# A Nanobody Against a TetR Family Transcriptional Regulator

The target is a TetR family transcriptional regulator from Actinomycetes.

Target sequence: MSWNDFYRRRDILDAVLTAAARDPRSPLPFDEIPGAAEAFGTRENLMLALHYRWTQLLSGHLRAEVEGDNDHVDAVKRAWTAAVRRNRALYEVVAAHRDEYPALKAAHRAEQAMLAIAAGLAEPDEPVDEVAKVGAAFEALLSEGPGLRPARPFGRLLRMLAPSA

Starting nanobody, numbered sequentially from its first residue: QVQLVESGGGVVQAGGSLRLSCAASGSLSDLNIMAWYRQAPGNVRRLVAAILVGIGLTNYEDSVRGRFTISRDNAENTVSLQMNSLKPEDTAIYYCNVKYYDDDGSVLEESWGQGTQVTVSS

A model of the two together, with the target as the first chain:
């Protein structure tokens, strides 16, 4: 990737975030941002780039807090809170679209595993799926904030839930 | 079809204590989150405290940290909220909540109790 391509992709991501910040849950304005299709190819690739940016920012906050504190759970809670506060638009856009693509779900699962390990709630050599489940529960606990956003309707999906085996 | 039953609300003087209890009928996973929320008149419902059932990890709203303690009782399907050093601004309807998560952390379903009134007079 050339330096021109790098800056172009960054500028497009910034434009997408600015446009999406007004309503993070609406479809990404992929077709409305000039050059987005040329730079990223697909909405999925654009979303993966946004998720990667979020993960890099979160990792930076984690390193800053965990290395300086023996209470790793509290350090991760502080790092998470700071990352969300400083990057609210990015976080909300990424969080709103995580379920749209299998690759995004996989990236999110890796992030959840990173949180569990950083907090000392799991070890890196444990099965990845079990670490990610602990991380998912921990992330859900951290995401329990003020009820500023309405609860999303979940149980009225078109598909009637059949009992899983 | 988890039913949640709250108890322990009431009227108390500022500086006093109350203990809320929430019993869940049905099976809970170790990765479920049980929580207390509160809603003061004219305000949105807000988290007070949450506990990750199997691990026992807790989270608190800043205004109650150090005063309130969420804990799991030995019955495993019951959580309590010990509220100490109560203030008039703690006056609210308190709701018990449980959230069920799928393997990737998405909320699959949640259940709410009917609420219990806590009134703190000055």
């Amino acid at each position: 990737m050339s330096w021109n391509d790098f800056y172009r992709r960054r500028d497009i991501l910034d434009a997408v975030l600015t446009a999406a910040a007004r309503d993070p849950r609406s479809p990404l304005p992929f077709d409305e941002i000039p050059g987005a299709a040329e730079a990223f190819g697909t909405r999925e690739n654009l979303m993966l780039a946004l998720h990667y940016r979020w993960t890099q920012l979160l990792s930076g906050h984690l390193r800053a807090e965990v290395e300086g504190d023996n209470d790793h759970v509290d350090a991760v809670k502080r790092a998470w809170t700071a990352a969300v506060r400083r990057n609210r638009a990015l976080y909300e856009v990424v969080a709103a679209h995580r379920d749209e693509y299998p690759a995004l779900k996989a990236a999110h699962r890796a992030e959840q595993a990173m949180l569990a390990i950083a907090a000392g709630l799991a070890e890196p050599d444990e099965p990845v799926d079990e670490v990610a489940k602990v991380g998912a529960a921990f992330e859900a606990l951290l995401s329990e904030g003020p009820g500023l956003r309405p609860a999303r309707p979940f149980g009225r999906l078109l598909r009637m839930l059949a009992p899983s085996a | 079809q988890v039913q949640l039953v709250e108890s322990g609300g009431g009227v108390v003087q500022a500086g006093g204590s109350l203990r809320l209890s929430c019993a869940a009928s049905g099976s809970l996973s170790d990765l479920n989150i049980m929580a207390w929320y509160r809603q003061a008149p004219g305000n949105v419902r807000r988290l007070v405290a949450a506990i990750l059932v199997g691990i026992g990890l807790t989270n608190y709203e800043d205004s109650v940290r150090g005063r309130f303690t969420i804990s799991r009782d030995n019955a495993e399907n019951t959580v309590s909220l010990q509220m100490n050093s109560l203030k008039p601004e703690d006056t609210a309807i308190y709701y018990c909540n449980v959230k069920y998560y799928d393997d990737d952390g998405s909320v699959l379903e949640e259940s709410w109790g009917q609420g219990t009134q806590v009134t703190v007079s000055s």

Every structure and effect described here is computed by a prediction model, not measured, and may not reflect real binding.

## 1. I51L, I55S and Y101H

The outcome of I51L, I55S and Y101H for engagement of the target is predicted to be a loss, and the starting design remains the incumbent. In that design, Ile51 and Ile55 of CDR2 only graze target Leu141 and Val134, while Tyr101 of CDR3 packs against target Ala140. The model finds no reliable placement for the mutant, so its new contacts cannot be read. One plausible cost is the exchange of a large aromatic ring for the smaller, more polar histidine beside Ala140.

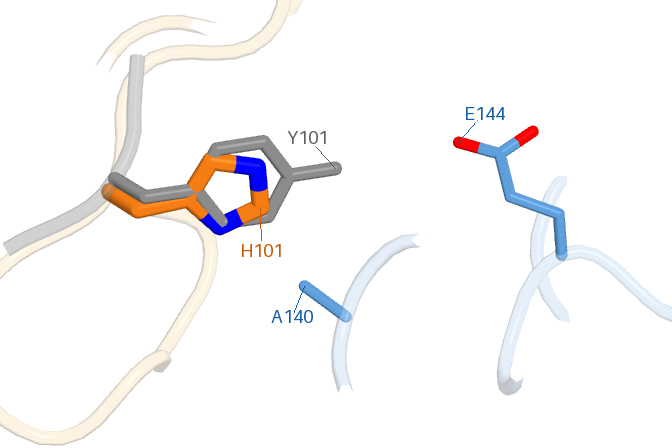
Close-up of Y101H near target Ala140 and Glu144, with the old side chain gray, the new one orange and the target's residues blue. Here and below, any dashes link polar atoms that lie close in one sampled model; the text goes by what most predictions agree on, which may be fewer bonds.

## 2. I51L, L52Q and V107L

The modeled complex suggests that I51L, L52Q and V107L, versus the incumbent, greatly tighten binding to the target. All three substitutions are carried forward. In CDR2, Leu52 packs on target Ala137; Gln52 keeps that contact and adds Leu141. Residue 51 still only brushes Leu141, and residue 107 in CDR3 has no steady partner either way. The pose shifts, bringing Ile55 against Ala137 and Phe138 and Ile33 against Glu144, while Leu31 leaves Lys133. Glutamine probably suits position 52 because its chain is long enough to pack while its end stays polar, but the three changes are not separated here.

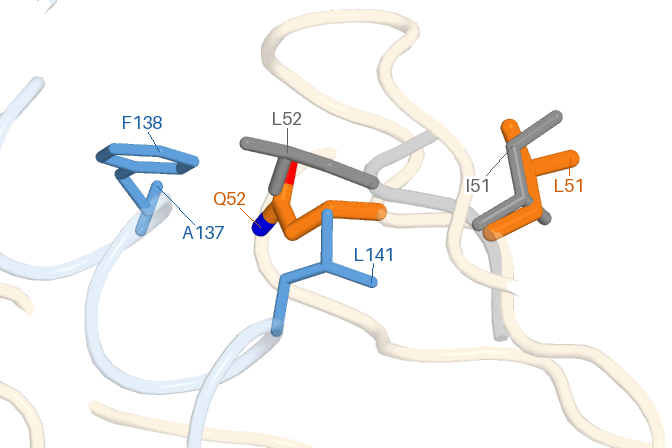
Close-up of L52Q and I51L near target Ala137, Phe138 and Leu141.

## 3. I33V, D103G and L108W

I33V, D103G and L108W together probably impair binding, and by a large margin; the incumbent stands. Ile33 of CDR1 packs on target Ala140, Leu141 and Glu144. Asp103 of CDR3 forms a salt bridge with target Lys133, and its backbone hydrogen-bonds to Arg109. Leu108 has no steady contact. The mutant's pose is too uncertain to interpret, but glycine has no charge to offer Lys133, which may account for part of the loss.

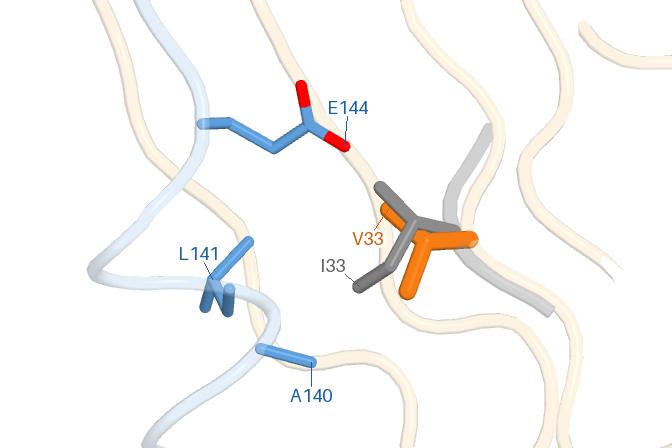
Close-up of I33V, laid onto the earlier design's pose, near target Ala140, Leu141 and Glu144.

## 4. N97H, S106D and L107D

Under N97H, S106D and L107D, all in CDR3, the interface with the target is predicted to become much weaker, so the incumbent is kept. Asn97 and Leu107 begin without steady contacts, and Ser106 lightly touches target Asp99. In the mutant the nanobody docks differently: Asp106 packs on target Pro102, Asp107 skims Ala106 and Arg109, and His97 still has no partner. An added acid at position 106 would probably be repelled by Asp99 in the old pose, which may help explain the move.

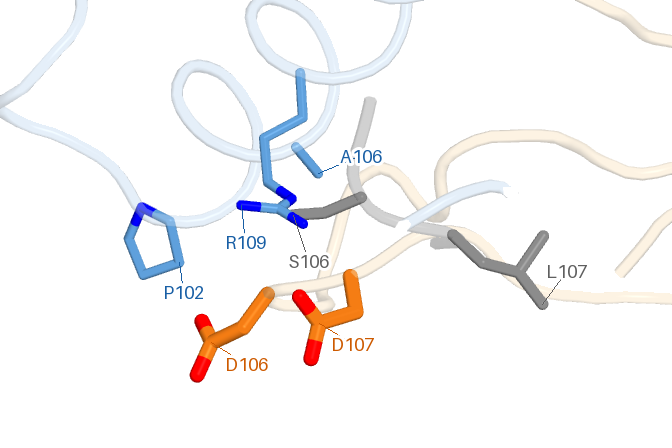
Close-up of S106D and L107D, with the old binder laid onto the new pose, near target Pro102, Ala106 and Arg109.

## 5. L51I, L57I and Y101L

With L51I, L57I and Y101L installed, the nanobody is expected to prove a far inferior binder, and the incumbent is unchanged. Leu57 of CDR2 packs on target Val73, Leu121 and Phe138, Tyr101 packs on Ala140, and Leu51 makes only glancing contact with Leu141. No trustworthy pose emerges for the mutant. The first two substitutions merely reshape aliphatic side chains, whereas Y101L removes an aromatic ring, perhaps the more serious change.

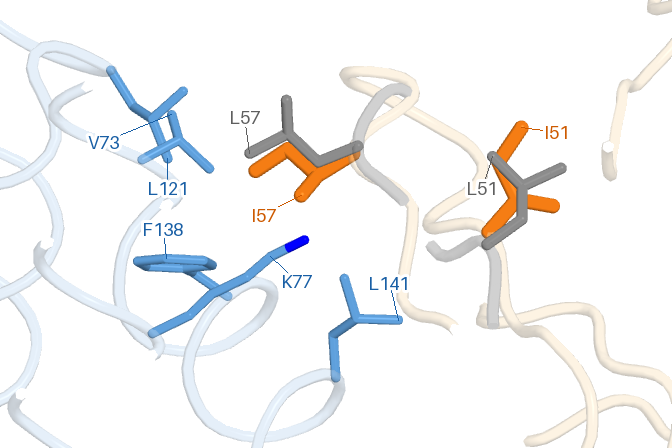
Close-up of L57I and L51I near target Val73, Lys77, Leu121, Phe138 and Leu141.

## 6. Q52I, N59Q and D104Y

It is the Q52I, N59Q and D104Y mutant whose binding is assessed here, and that binding is predicted to be far weaker than that of the incumbent, which is retained. Ile52 still packs on target Ala137 and Leu141, and Gln59, also in CDR2, still packs on Leu141. In CDR3, Tyr104 replaces aspartate's salt bridge to Arg109 with packing on the same residue, and keeps the backbone hydrogen bond to Gln112. The pose shifts, however: Leu57 gains Leu141, but Ile33 loses Glu144 and Ile55 loses Ala137 and Phe138. That lost apolar packing is a likely contributor.

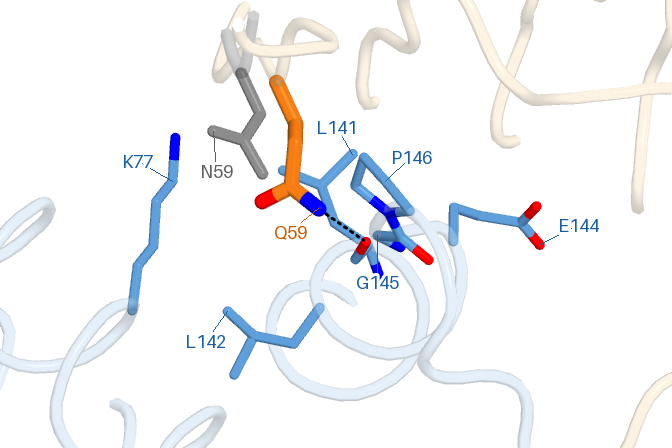
Close-up of N59Q near target Lys77, Leu141, Leu142, Glu144, Gly145 and Pro146.

## 7. D104G, G105Q and S106A

The outcome of D104G, G105Q and S106A for engagement of the target is predicted to be a loss, leaving the incumbent in place. These neighbors all sit in CDR3. Gly104 has no steady contact, so both the salt bridge to target Arg109 and the backbone hydrogen bond to Gln112 disappear. Gln105 gains packing on Ala136, and Ala106 still just touches Asp99. As the pose shifts, Ile33 leaves Leu141, and Asp103 loses its backbone hydrogen bond to Arg109 and its packing on Lys133. The new contact probably does not repay these losses.

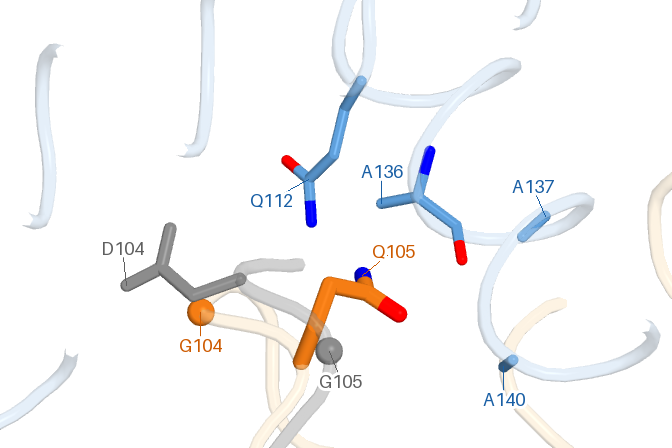
Close-up of D104G and G105Q, with the old binder laid onto the new pose, near target Gln112, Ala136, Ala137 and Ala140.

## 8. L51I, S106A and L107M

The modeled complex suggests that L51I, S106A and L107M, versus the incumbent, loosen binding to the target; none is adopted. Residue 51 of CDR2 grazes target Leu141 before and after, residue 106 of CDR3 does the same with Asp99, and residue 107 has no steady contact in either design. The pose shifts, but these contacts do not explain the weaker prediction.

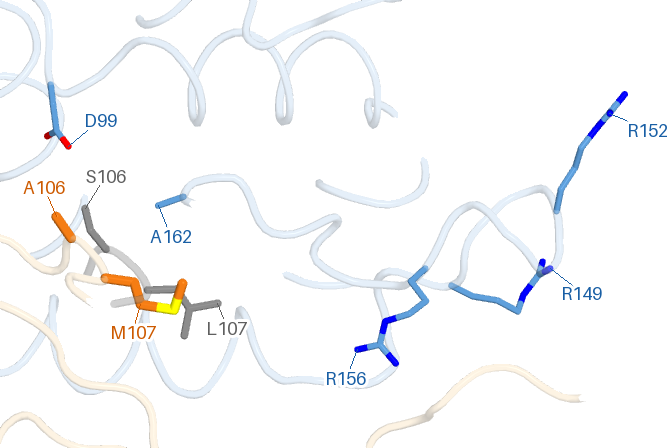
Close-up of L107M and S106A near target Asp99, Arg149, Arg152, Arg156 and Ala162.

## 9. I33N, Q52L and S106R

I33N, Q52L and S106R together probably impair binding severely, and the incumbent holds. Ile33 packs on target Ala140, Leu141 and Glu144, Gln52 on Ala137 and Leu141, and Ser106 lies lightly against Asp99. The mutant's placement is unresolved. Polar asparagine is probably a poor replacement for isoleucine beside Ala140 and Leu141, though its share of the loss cannot be isolated.

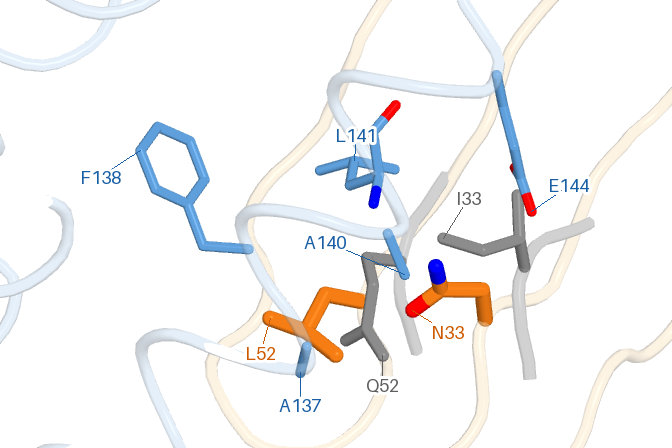
Close-up of I33N and Q52L near target Ala137, Phe138, Ala140, Leu141 and Glu144.

## 10. N59E, D103Y and L107I

Under N59E, D103Y and L107I, the interface with the target is predicted to become much weaker, and the incumbent carries on. Asn59 packs on target Leu141, Asp103 pairs with Lys133, and Leu107 lacks a steady partner. The model does not commit to a position for this mutant. Tyrosine cannot supply the negative charge that Asp103 offers Lys133, a probable but unisolated cost.

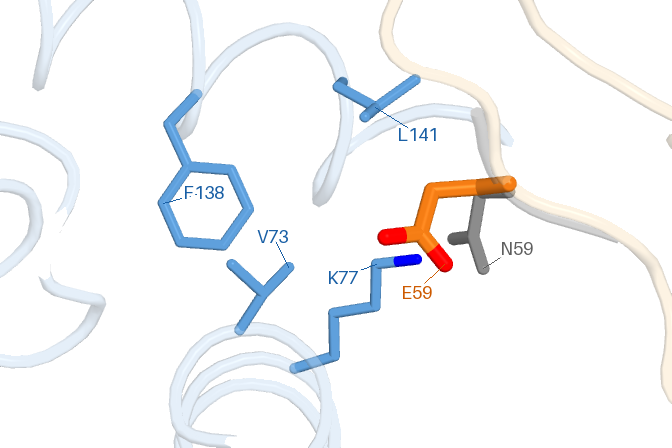
Close-up of N59E, laid onto the earlier design's pose, near target Val73, Lys77, Phe138 and Leu141.

## 11. L31M, L57V and D104Y

With L31M, L57V and D104Y installed, the nanobody is expected to prove a superior binder, and all three substitutions join the incumbent. Leu31 of CDR1 has no steady contact, but Met31 packs on target Lys133, Ala136 and Ala137. Val57 keeps Val73, Leu121 and Phe138 and adds Leu141. Tyr104 packs on Arg109 in place of the salt bridge and retains the backbone hydrogen bond to Gln112. Methionine's long apolar side chain probably helps it reach this surface, although the gain belongs to the set.

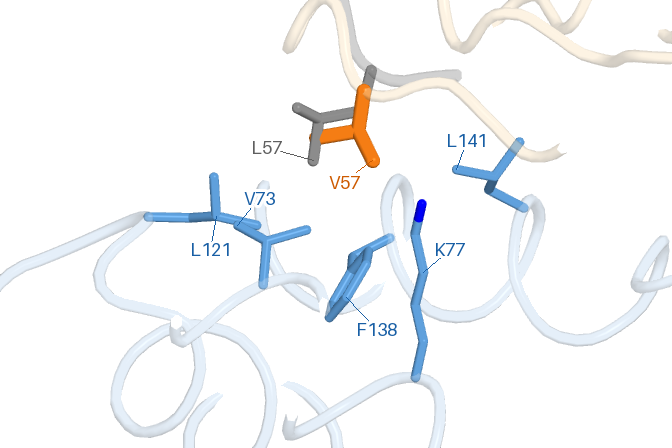
Close-up of L57V near target Val73, Lys77, Leu121, Phe138 and Leu141.

## 12. Q52L, Y101L and S106R

It is the Q52L, Y101L and S106R mutant whose binding is assessed here, and that binding is predicted to be weaker than that of the incumbent, which remains. Leu52 keeps target Ala137 but loses Leu141. Tyr101 packs on Ala140 and hydrogen-bonds to Glu144; Leu101 merely skims Ala137 and Ala140. Arg106 gains a salt bridge to Asp99 but sits near the like-charged Lys105. With the shift, Met31 leaves Ala136 and Ile55 leaves Phe138. Leucine cannot replace tyrosine's hydrogen bond, a likely part of the deficit.

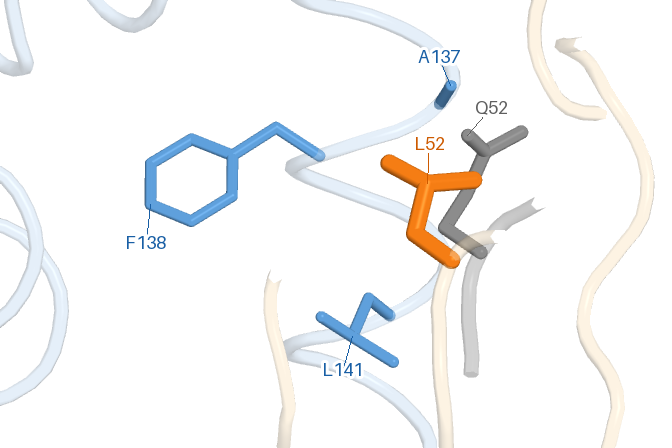
Close-up of Q52L near target Ala137, Phe138 and Leu141.

## 13. L51I, Y100L and Y101L

The outcome of L51I, Y100L and Y101L for engagement of the target is predicted to be a loss, so the incumbent persists. Ile51 touches target Leu141 as slightly as leucine did, and residue 100 of CDR3 has no steady contact in either design. The visible change is at position 101, where leucine loses the hydrogen bond to Glu144 and keeps only a light touch on Ala140. That loss is the likeliest explanation.

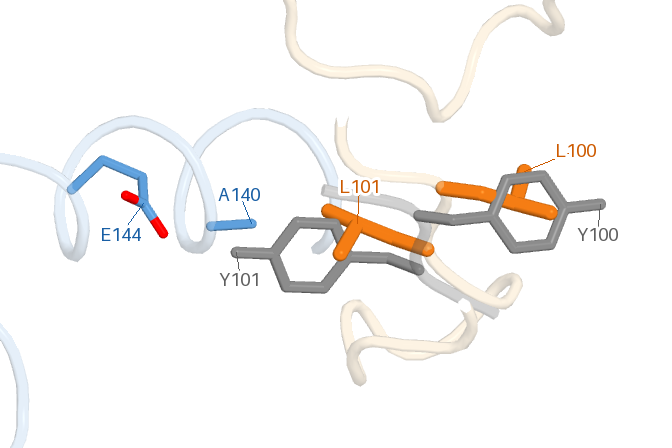
Close-up of Y101L and Y100L near target Ala140 and Glu144.

## 14. Q52L, G54S and S106R

The modeled complex suggests that Q52L, G54S and S106R, versus the incumbent, loosen binding to the target, and none is kept. Leu52 still packs on target Ala137 and Leu141, Ser54 of CDR2 is as free of steady contact as Gly54, and Arg106 only brushes Asp99. Elsewhere, Ile55 exchanges Phe138 for Leu121, binder Glu61 gains Pro146, and Met31 loses Lys133. With gains and losses mixed, the contacts give no clear reason.

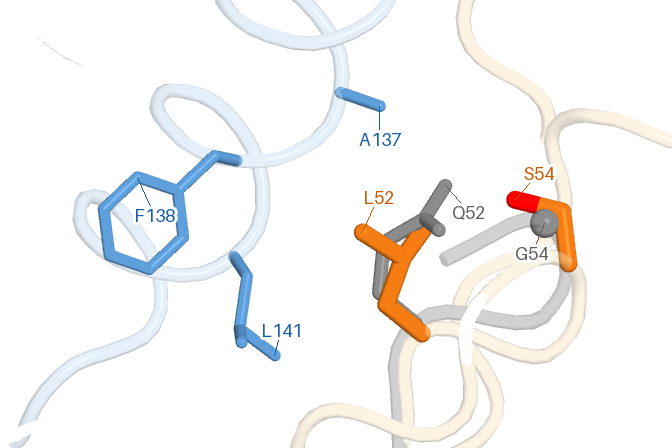
Close-up of Q52L and G54S near target Ala137, Phe138 and Leu141.

## 15. I55Y, N59D and G105F

I55Y, N59D and G105F together probably impair binding by a wide margin; the incumbent is unaltered. Ile55 packs on target Ala137 and Phe138, Asn59 packs on Leu141, and Gly105 lightly meets Ala136. The mutant has no dependable pose. Two bulky aromatic rings may be hard to fit where isoleucine and glycine sat, but the contacts cannot confirm this.

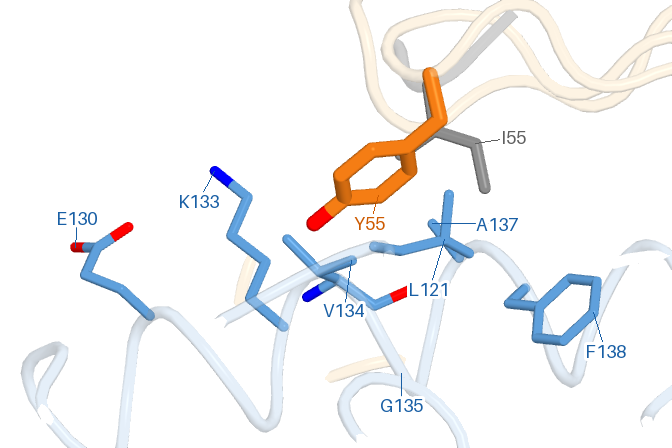
Close-up of I55Y, laid onto the earlier design's pose, near target Leu121, Glu130, Lys133, Val134, Gly135, Ala137 and Phe138.

## 16. D103W, Y104A and S106I

Under D103W, Y104A and S106I, the interface with the target is predicted to become much weaker, and the incumbent is retained. Asp103 pairs with target Lys133, Tyr104 packs on Arg109, and Ser106 grazes Asp99. The mutant's pose cannot be trusted. Tryptophan lacks the charge for Lys133 and alanine is too small to replace tyrosine's packing, so both probably contribute.

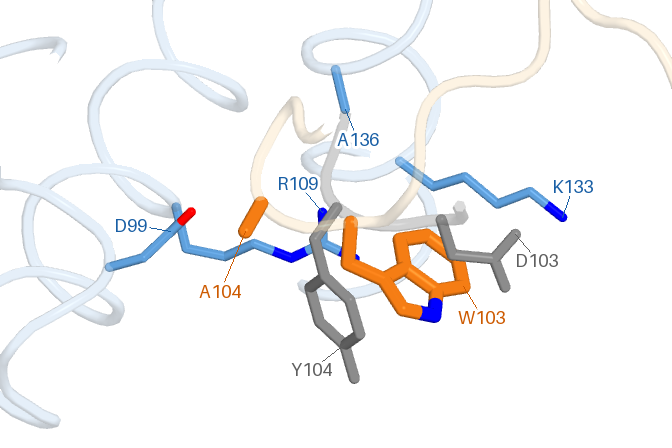
Close-up of D103W and Y104A, laid onto the earlier design's pose, near target Asp99, Arg109, Lys133 and Ala136.

## The Best Design and What the Target Wants

The best design is the mutant from the eleventh trial, which carries L31M, I51L, L52Q, L57V, D104Y and V107L. It is predicted to bind far better than the starting nanobody.

Best design: QVQLVESGGGVVQAGGSLRLSCAASGSLSDMNIMAWYRQAPGNVRRLVAALQVGIGVTNYEDSVRGRFTISRDNAENTVSLQMNSLKPEDTAIYYCNVKYYDDYGSLLEESWGQGTQVTVSS

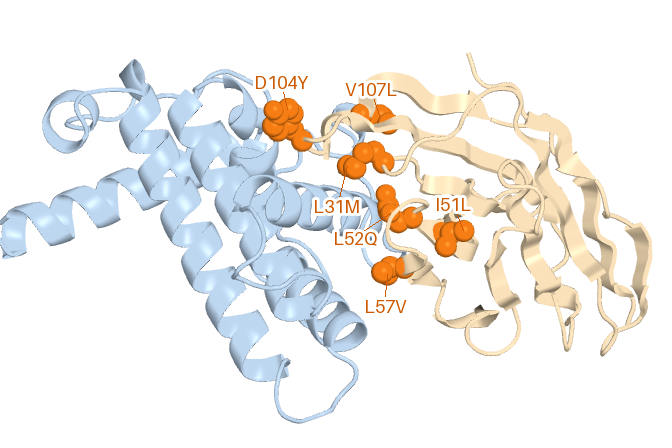
The whole complex, with the target pale blue, the binder pale orange and the side chains that differ from the start shown as orange spheres.

The predictions favor an apolar CDR1 and CDR2 surface against the target's Ala137, Phe138, Ala140 and Leu141. Ile33 and Ile55 serve there, and every replacement tried at either position accompanies a loss. Position 57 wants an aliphatic side chain: valine appears in a gain, isoleucine in a loss. Met31 adds reach toward Lys133 and Ala136.

Position 52 is the exception to the apolar rule. Glutamine arrives with a large gain, and each return to leucine or isoleucine accompanies a loss, even when the local packing survives. Asn59 is also best left alone, since glutamine, glutamate and aspartate all appear in much weaker mutants.

In CDR3, the predictions favor tyrosine at 101, facing Ala140 and Glu144, and an acid at 103, facing Lys133. Position 104 should engage Arg109. Aspartate does so by charge and tyrosine by packing, while glycine and alanine coincide with losses. Tyrosine there appears in both a gain and a loss, so its company matters. Lys99, which pairs with Glu144, is never varied, but that pairing looks worth keeping.

What to avoid is a polar side chain at 33, a lost acid at 103, a leucine or histidine at 101, and changes to Ser106, none of which helps. Because substitutions always come in threes, these remain predicted tendencies rather than isolated effects.